Mutating a minibinder against an ABM domain-containing protein

We start with a 65-residue minibinder of strands and helices that has no well-defined placement on its target, an ABM domain-containing protein from Alphaproteobacteria. Every structure here, and every gain, loss or tie, is computed rather than measured.

Target sequence: MYAVVYQFKFPSISEAKVAAGFCSESLGGKISEYDFLGLNILISKNGDLNINVKFEDANSLKKFEGDSEKLFNDLRNSFVFKETKFAGVYAYSFEKEAIATEIKLSGPAYVKNN

Starting binder: MKLSKKLKKYNIFFFSDDFDDFFDGDPSYLVIFFYEDDNGKITIEGRVFKTKDEAEEYLKKVLEQ

Here is the predicted structure of the unmutated complex.
């Protein structure tokens, strides 16, 4: 089992919340496309945003890593933050119970062009 | 003559009351706007509100621009 972990530090918790909302929508819509084994998005009181994406195989991870640059470029266009990233192999994993936690959505709405 | 940035889509997110307990009463309703410029560059703007009514009123105000 493999993962890529993204860590961001925003100047405020409000900015981290906005970024978390964007990432939840964008990555949540990609679960089936990239066969995520897991997706965890969490925020801290200090403006941290952490994203952990789990994969069964390394090829799925590499494909996602390559394709995800556009998503994080969109984030960089909108916010100032410090970021780090690493990919790895799980040396150990345990999960007692899987509970889906979702930010409730009103649903995306598109604005028509002029 | 054309605007350099146009609103493409928007969304409202709700953070649970558990976030409020953890964050000492921080606002729980988030409005996000996605803008696209003439070059296809996406930018994101957003605000967080304590109540759903405030978030919806802000959304309405932005959409009327």
């Amino acid at each position: 089992m493999y993962a890529v972990v993204y860590q961001f530090k925003f100047p405020s918790i409000s900015e981290a919340k906005v970024a978390a909302g964007f990432c939840s929508e964008s990555l949540g819509g990609k679960i089936s496309e990239y066969d995520f084994l897991g997706l965890n998005i969490l925020i801290s009181k200090n403006g941290d945003l952490n994203i952990n994406v789990k994969f069964e195989d390394a090829n799925s991870l590499k494909k996602f890593e390559g394709d995800s640059e556009k998503l994080f470029n969109d984030l960089r266009n909108s916010f100032v933050f410090k970021e780090t990233k690493f990919a790895g192999v799980y040396a150990y994993s345990f999960e007692k119970e899987a509970i889906a936690t979702e930010i409730k959505l009103s649903g995306p709405a598109y604005v028509k062009n002029n | 003559m054309k605007l350099s940035k146009k609103l493409k889509k928007y969304n409202i997110f709700f953070f649970s009351d558990d976030f409020d307990d953890f964050f000492d009463g921080d606002p729980s309703y988030l409005v996000i706007f996605f803008y696209e410029d003439d070059n296809g560059k996406i930018t994101i703007e957003g605000r967080v509100f304590k109540t759903k009514d405030e978030a919806e009123e802000y959304l309405k105000k932005v959409l009327e621009q």

Mutations are always in the binder. Each mutant is built from, and compared with, the best design so far, which we call the baseline.

The first mutant pairs Phe13Ser in the first strand with Ile44Asn in the third; neither old residue has contacts we can trust. For this variant, predicted affinity falls relative to the baseline. Its placement is still uncertain, so contacts offer no explanation, though losing two hydrophobic side chains may weaken the fold or a potential binding face. We keep the starting design.

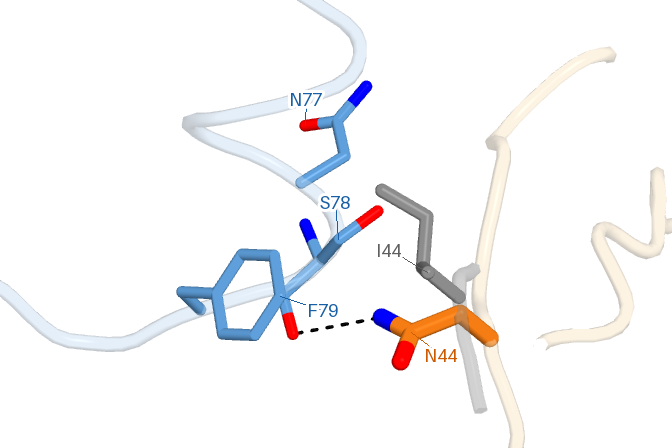
Ile44Asn near target Asn77, Ser78 and Phe79, with the old binder laid onto the new pose, the old side chain gray, the new one orange and target residues blue. These views use one predicted model apiece and draw its polar contacts as dashes; some don't hold up in repeat predictions, and the text doesn't count them.

Next come Phe14Glu in the first strand and Gly25Asp in a loop, again with no reliable contacts beforehand. Engineered into the baseline, they tighten predicted binding, and both are kept. The binder now has a defined position, with its Glu14 lying against target Lys104 and their backbones hydrogen bonded. Binder Asp25 makes no lasting contact. Glutamate plausibly suits a lysine neighbor, but either mutation could be responsible.

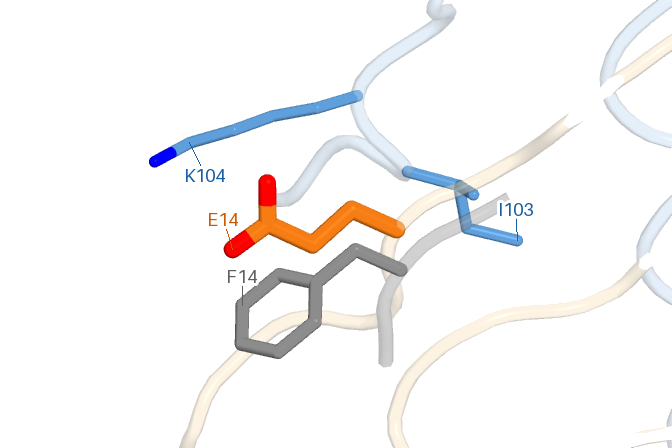
Phe14Glu beside target Ile103 and Lys104.

Phe15Asp replaces a first-strand ring that rests on target Lys17 and Ile103. With it, the binder's modelled hold loosens, so Phe15 stays. The placement becomes uncertain again. Although aspartate could pair with lysine, this site seems to need nonpolar bulk against the isoleucine and the lysine's hydrocarbon stem.

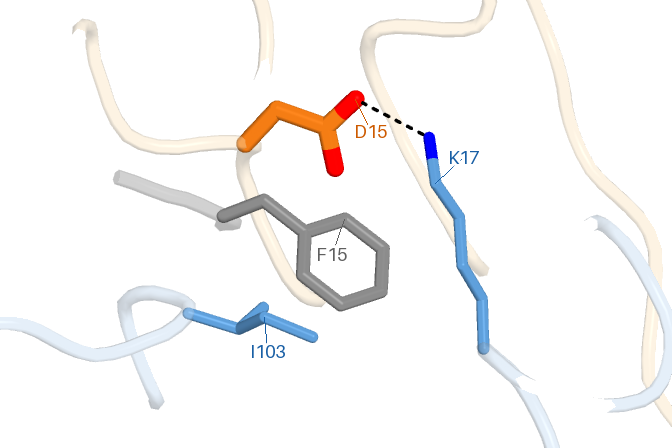
Phe15Asp with target Lys17 and Ile103.

Now consider Leu7Met with Phe23Gln. The first-strand leucine touches target Val111, while the phenylalanine, in the first helix, covers target Ile13, Lys17, Ile43, Ser44 and Lys45. If both go in, the target is expected to find the binder a looser partner, and we discard them. No dependable placement remains. A polar amide on that partly hydrophobic patch is a likely cause, though not an isolated one.

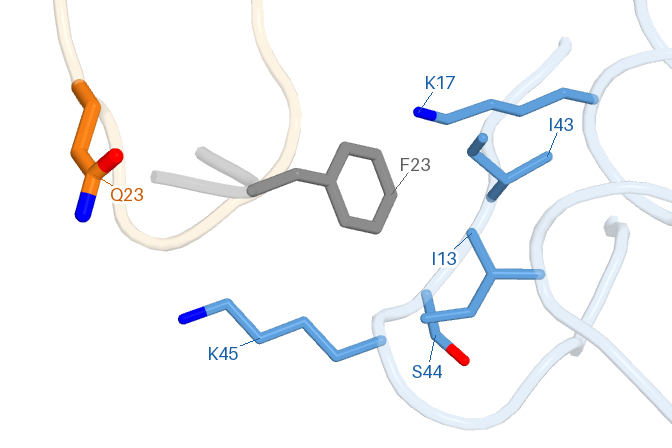
Phe23Gln laid onto the earlier design's pose, among target Ile13, Lys17, Ile43, Ser44 and Lys45.

Phe34Val shrinks a second-strand residue that contacts target Phe22. Predicted affinity rises, making this variant the baseline. Valine retains that contact, while binder Asn11, Ile44 and Val48 newly meet target Leu105, Leu75 and Lys17, respectively. Hydrogen bonds to target Glu25 and Val111 disappear, as does packing on its Pro108. The smaller, strand-favoring side chain may let the sheet settle closer.

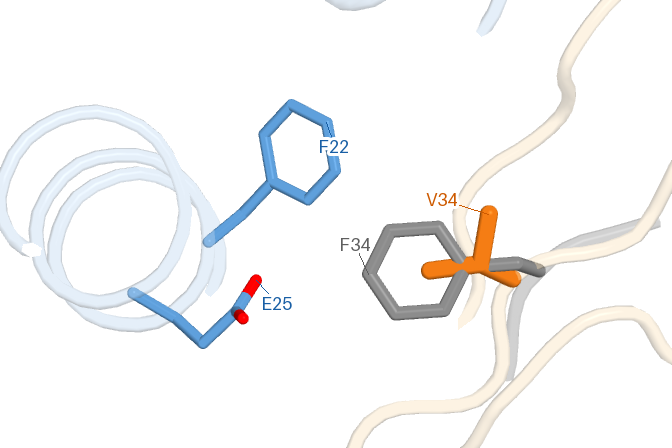
Phe34Val near target Phe22 and Glu25.

Phe22Thr, Leu30Phe and Lys52His arrive together. Binder Phe22, in the first helix, lies on target Ser44 and Lys45; the second-strand leucine touches target Val18; and the second-helix lysine grazes target Ser106. Built into the baseline, the trio greatly loosens computed binding and is dropped. Binder Thr22 and His52 have no stable partners, Phe30 shifts to target Lys17, and other residues lose packing on target Ile43, Ile103 and Leu105. Lost packing probably matters, but we cannot apportion the blame.

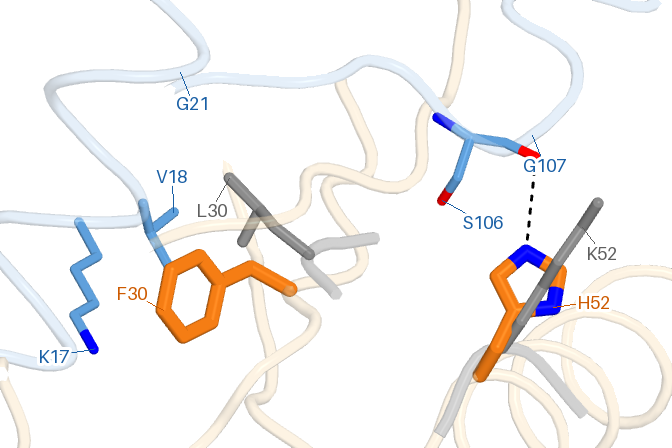
Leu30Phe and Lys52His with target Lys17, Val18, Gly21, Ser106 and Gly107.

Asn11Phe alters a first-strand residue touching target Leu105, and Ile32Val trims a second-strand residue touching target Val18, Gly21 and Phe22. With these two, the predicted hold tightens, and both carry forward. Binder Phe11 spreads over target Gly21, Glu25 and Leu105, Val32 withdraws from contact, and binder Phe13 moves from target Glu25 to Ser24. A helical glycine leaves a shallow spot that a ring can cover, which may account for the gain.

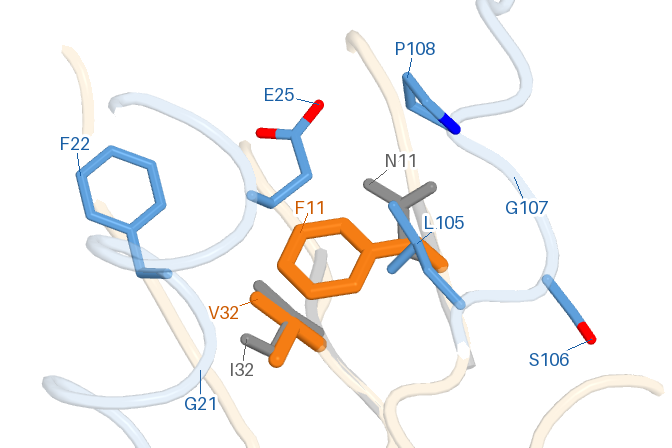
Asn11Phe and Ile32Val near target Gly21, Phe22, Glu25, Leu105 and Pro108.

We turn to Phe23Leu, Pro27Gly and Glu64Asn. The phenylalanine still covers the patch around target Ile13 and Ile43, the loop proline's backbone hydrogen bonds to target Lys17, and the second-helix glutamate has no consistent partner. With all three installed, the target is predicted to find the binder a tighter partner, and this becomes the baseline. Binder Leu23 keeps target Ile13, Ile43 and Ser44, Gly27 keeps the hydrogen bond, and Asn64 stays unengaged. Binder Asp25 now touches target Ile13 and forms a salt bridge with target Lys17, although binder Phe22 releases target Lys45. Perhaps the smaller leucine and more flexible loop together let the aspartate in.

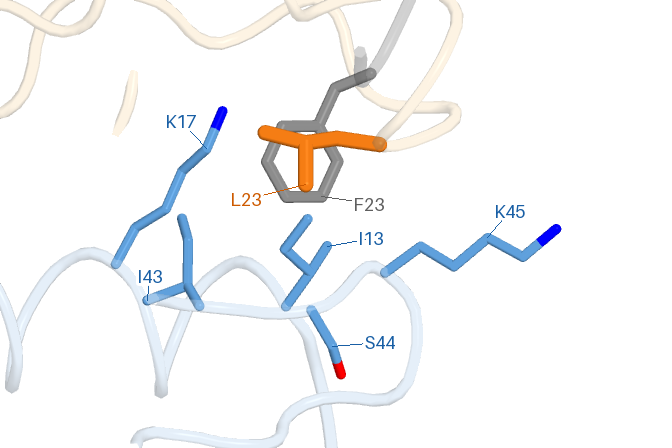
Phe23Leu among target Ile13, Lys17, Ile43, Ser44 and Lys45.

Met1Asn changes the amino terminus, which has no regular target contact, and Arg47Lys changes a third-strand residue that brushes target Val18. For this variant, computed affinity falls, so neither is kept. The new residues behave like the old. Elsewhere, binder Asp25 leaves target Ile13 while packing on target Ile43 and Lys45 grows, shifts that do not clearly explain the loss.

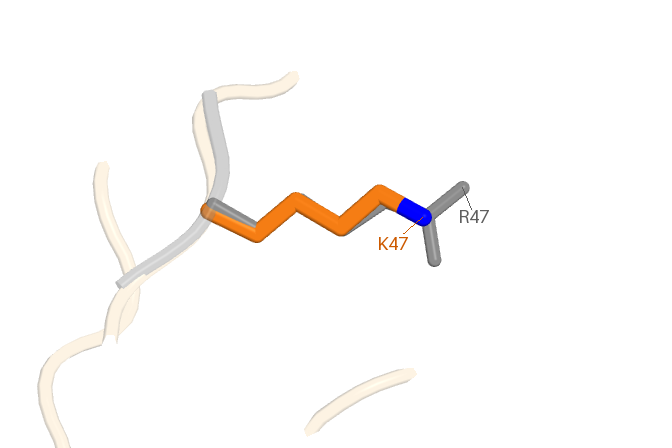
Arg47Lys, with no target residue near enough to draw.

Leu7Tyr and Lys8Phe put rings at first-strand positions that currently make no sustained contact. Added to the baseline, they loosen predicted binding and are set aside. Binder Tyr7 finds no partner, and Phe8 only skims target Lys112. Binder Lys41 and Ile42 lose their contacts with target Asn77, so the cost may be indirect.

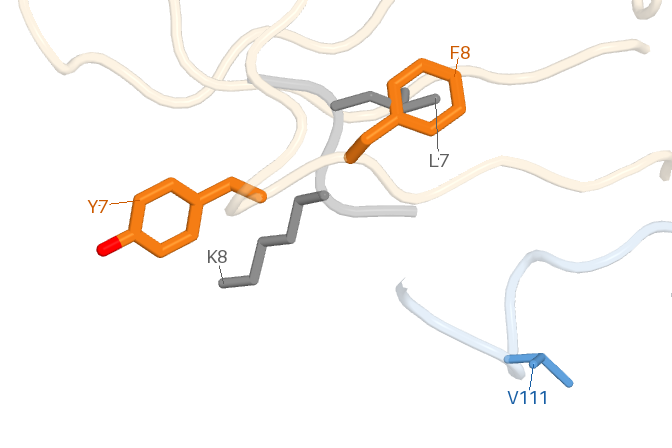
Lys8Phe and Leu7Tyr near target Val111.

Lys41Gln and Ile42Asp lie in the third strand. The lysine leans on target Asn77; the isoleucine touches target Asp74 and makes a backbone hydrogen bond to that same asparagine. With the pair, the modelled hold is essentially unchanged, and the baseline stands. Binder Gln41 makes only faint contact. Asp42 keeps the old contacts and gains a salt bridge to target Lys70, but sits near the like-charged target Asp74. Attraction and repulsion may cancel.

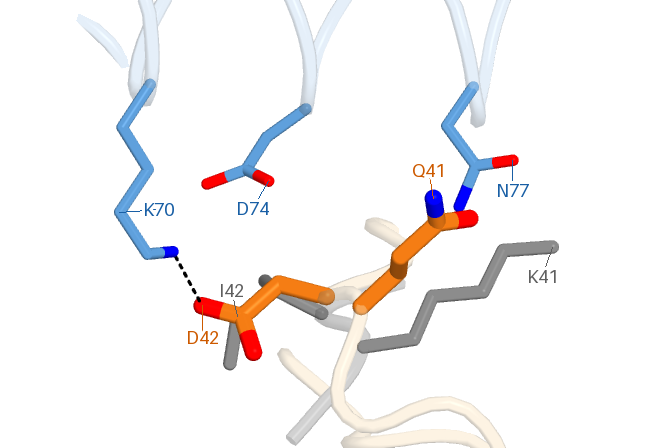
Ile42Asp and Lys41Gln with target Lys70, Asp74 and Asn77.

Tyr10Phe removes the hydroxyl from a first-strand ring on target Val111, while Gly27Ser alters the loop residue hydrogen bonded to target Lys17. Given both, the target is expected to find the binder much the same partner, so neither is adopted. Both contacts survive, and binder Phe10 adds packing and a backbone hydrogen bond with target Ala109. The hydroxyl appears dispensable.

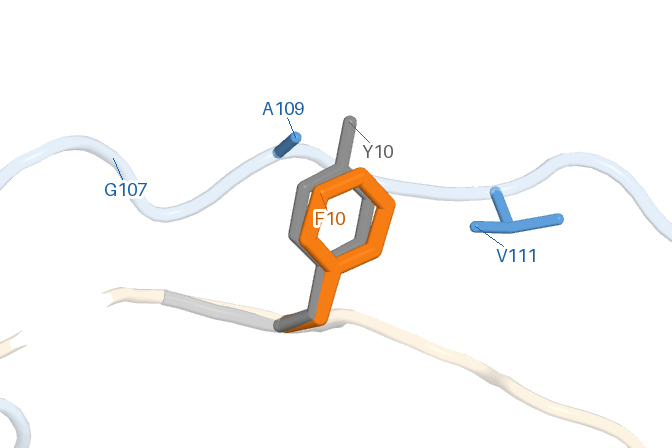
Tyr10Phe beside target Gly107, Ala109 and Val111.

Also in the first strand, Lys8Ile replaces an unengaged residue, and Phe11Lys replaces the ring now lying on target Gly21, Glu25 and Pro108. Predicted affinity for this variant falls, leaving the baseline in place. Binder Ile8 grazes target Tyr110 and Val111. Lys11 forms a salt bridge with target Glu25 but gives up the glycine and proline. Charge pairing seems a poor substitute for the ring, although Lys8Ile may contribute.

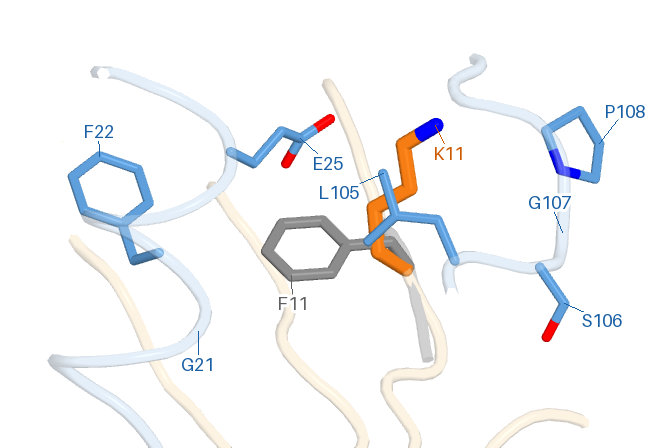
Phe11Lys near target Gly21, Phe22, Glu25, Leu105 and Pro108.

Lys60Gln removes a charge from the second helix, at a position with no persistent target contact. Engineered into the baseline, it roughly preserves predicted binding and is not retained. Glutamine finds no partner either, as we would expect outside the interface.

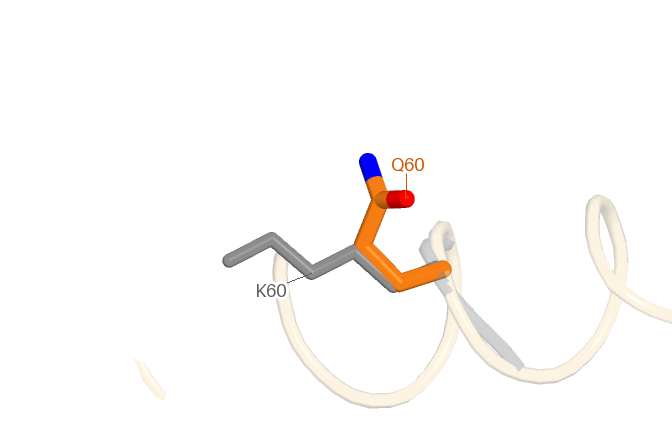
Lys60Gln, with the old binder laid onto the new pose and no target residue close enough to draw.

Arg47Lys now appears alone, at the position that brushes target Val18. With it, the computed hold is about the same, and arginine stays. Lysine makes the same marginal contact. This suggests that the earlier loss came from Met1Asn, alone or in combination.

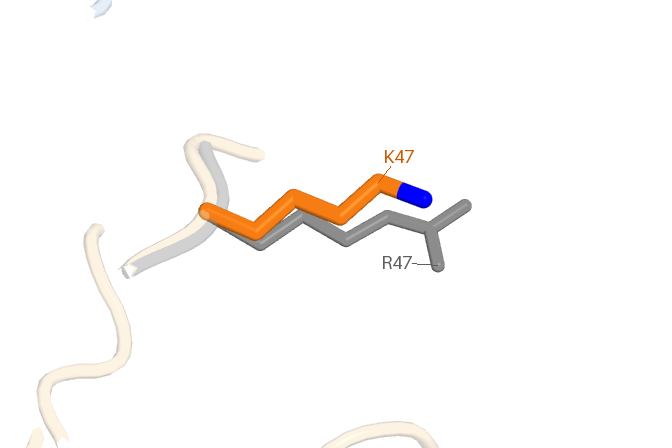
Arg47Lys, with no target residue within drawing range.

Tyr10Val puts a short, branched side chain in place of the ring on target Val111. If it goes in, the target is predicted to find the binder a far looser partner, so tyrosine remains. Binder Val10 trades target Val111 for packing and a backbone hydrogen bond with target Tyr110, and binder Asp26 gains polar contacts with target Ser14 and Lys17. Since phenylalanine is tolerated here, the ring probably supplies something these new contacts cannot replace.

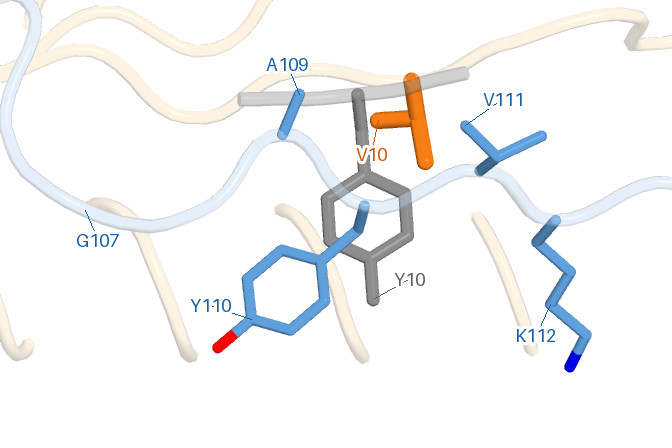
Tyr10Val with target Gly107, Ala109, Tyr110, Val111 and Lys112.

The best design overall carries Asn11Phe, Phe14Glu, Phe23Leu, Gly25Asp, Pro27Gly, Ile32Val, Phe34Val and Glu64Asn. Its predicted binding is far better than the start's, and its interface is confidently modelled.

Final binder: MKLSKKLKKYFIFEFSDDFDDFLDDDGSYLVVFVYEDDNGKITIEGRVFKTKDEAEEYLKKVLNQ

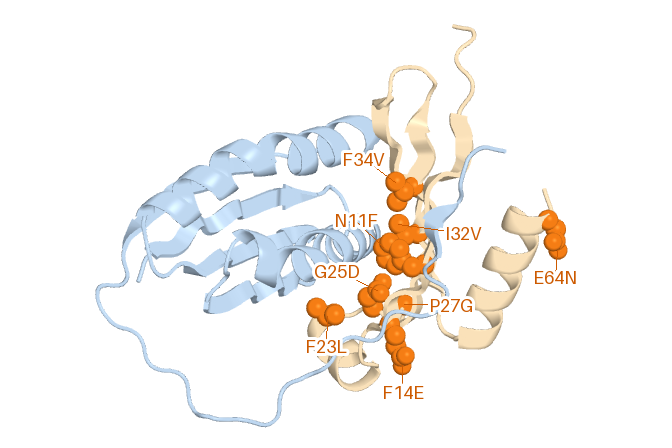
The whole final complex, with the target pale blue, the binder pale orange and side chains that differ from the start as orange spheres.

What does this target want? The predictions favor aromatic rings along the binder's first strand: position 10 on target Val111, positions 11 and 13 around target Gly21, and position 15 on target Lys17 and Ile43. Single mutations support this at 10 and 15, while the evidence at 11 and 13 comes from pairs. They also favor valine over phenylalanine at binder 34, facing target Phe22. Hydrophobic side chains appear to suit binder 23, against target Ile13 and Ile43, and binder 44, against target Phe22, Leu75 and Phe79.

Polar contacts complete the modelled interface. Binder Lys9 pairs with target Glu25, binder Asp25 and the backbone at 27 engage target Lys17, and the third strand makes backbone hydrogen bonds to target Asn77 and Ser78. The predictions argue against replacing the first-strand rings with small or charged residues, and show no benefit from a new salt bridge that costs packing or brings like charges together.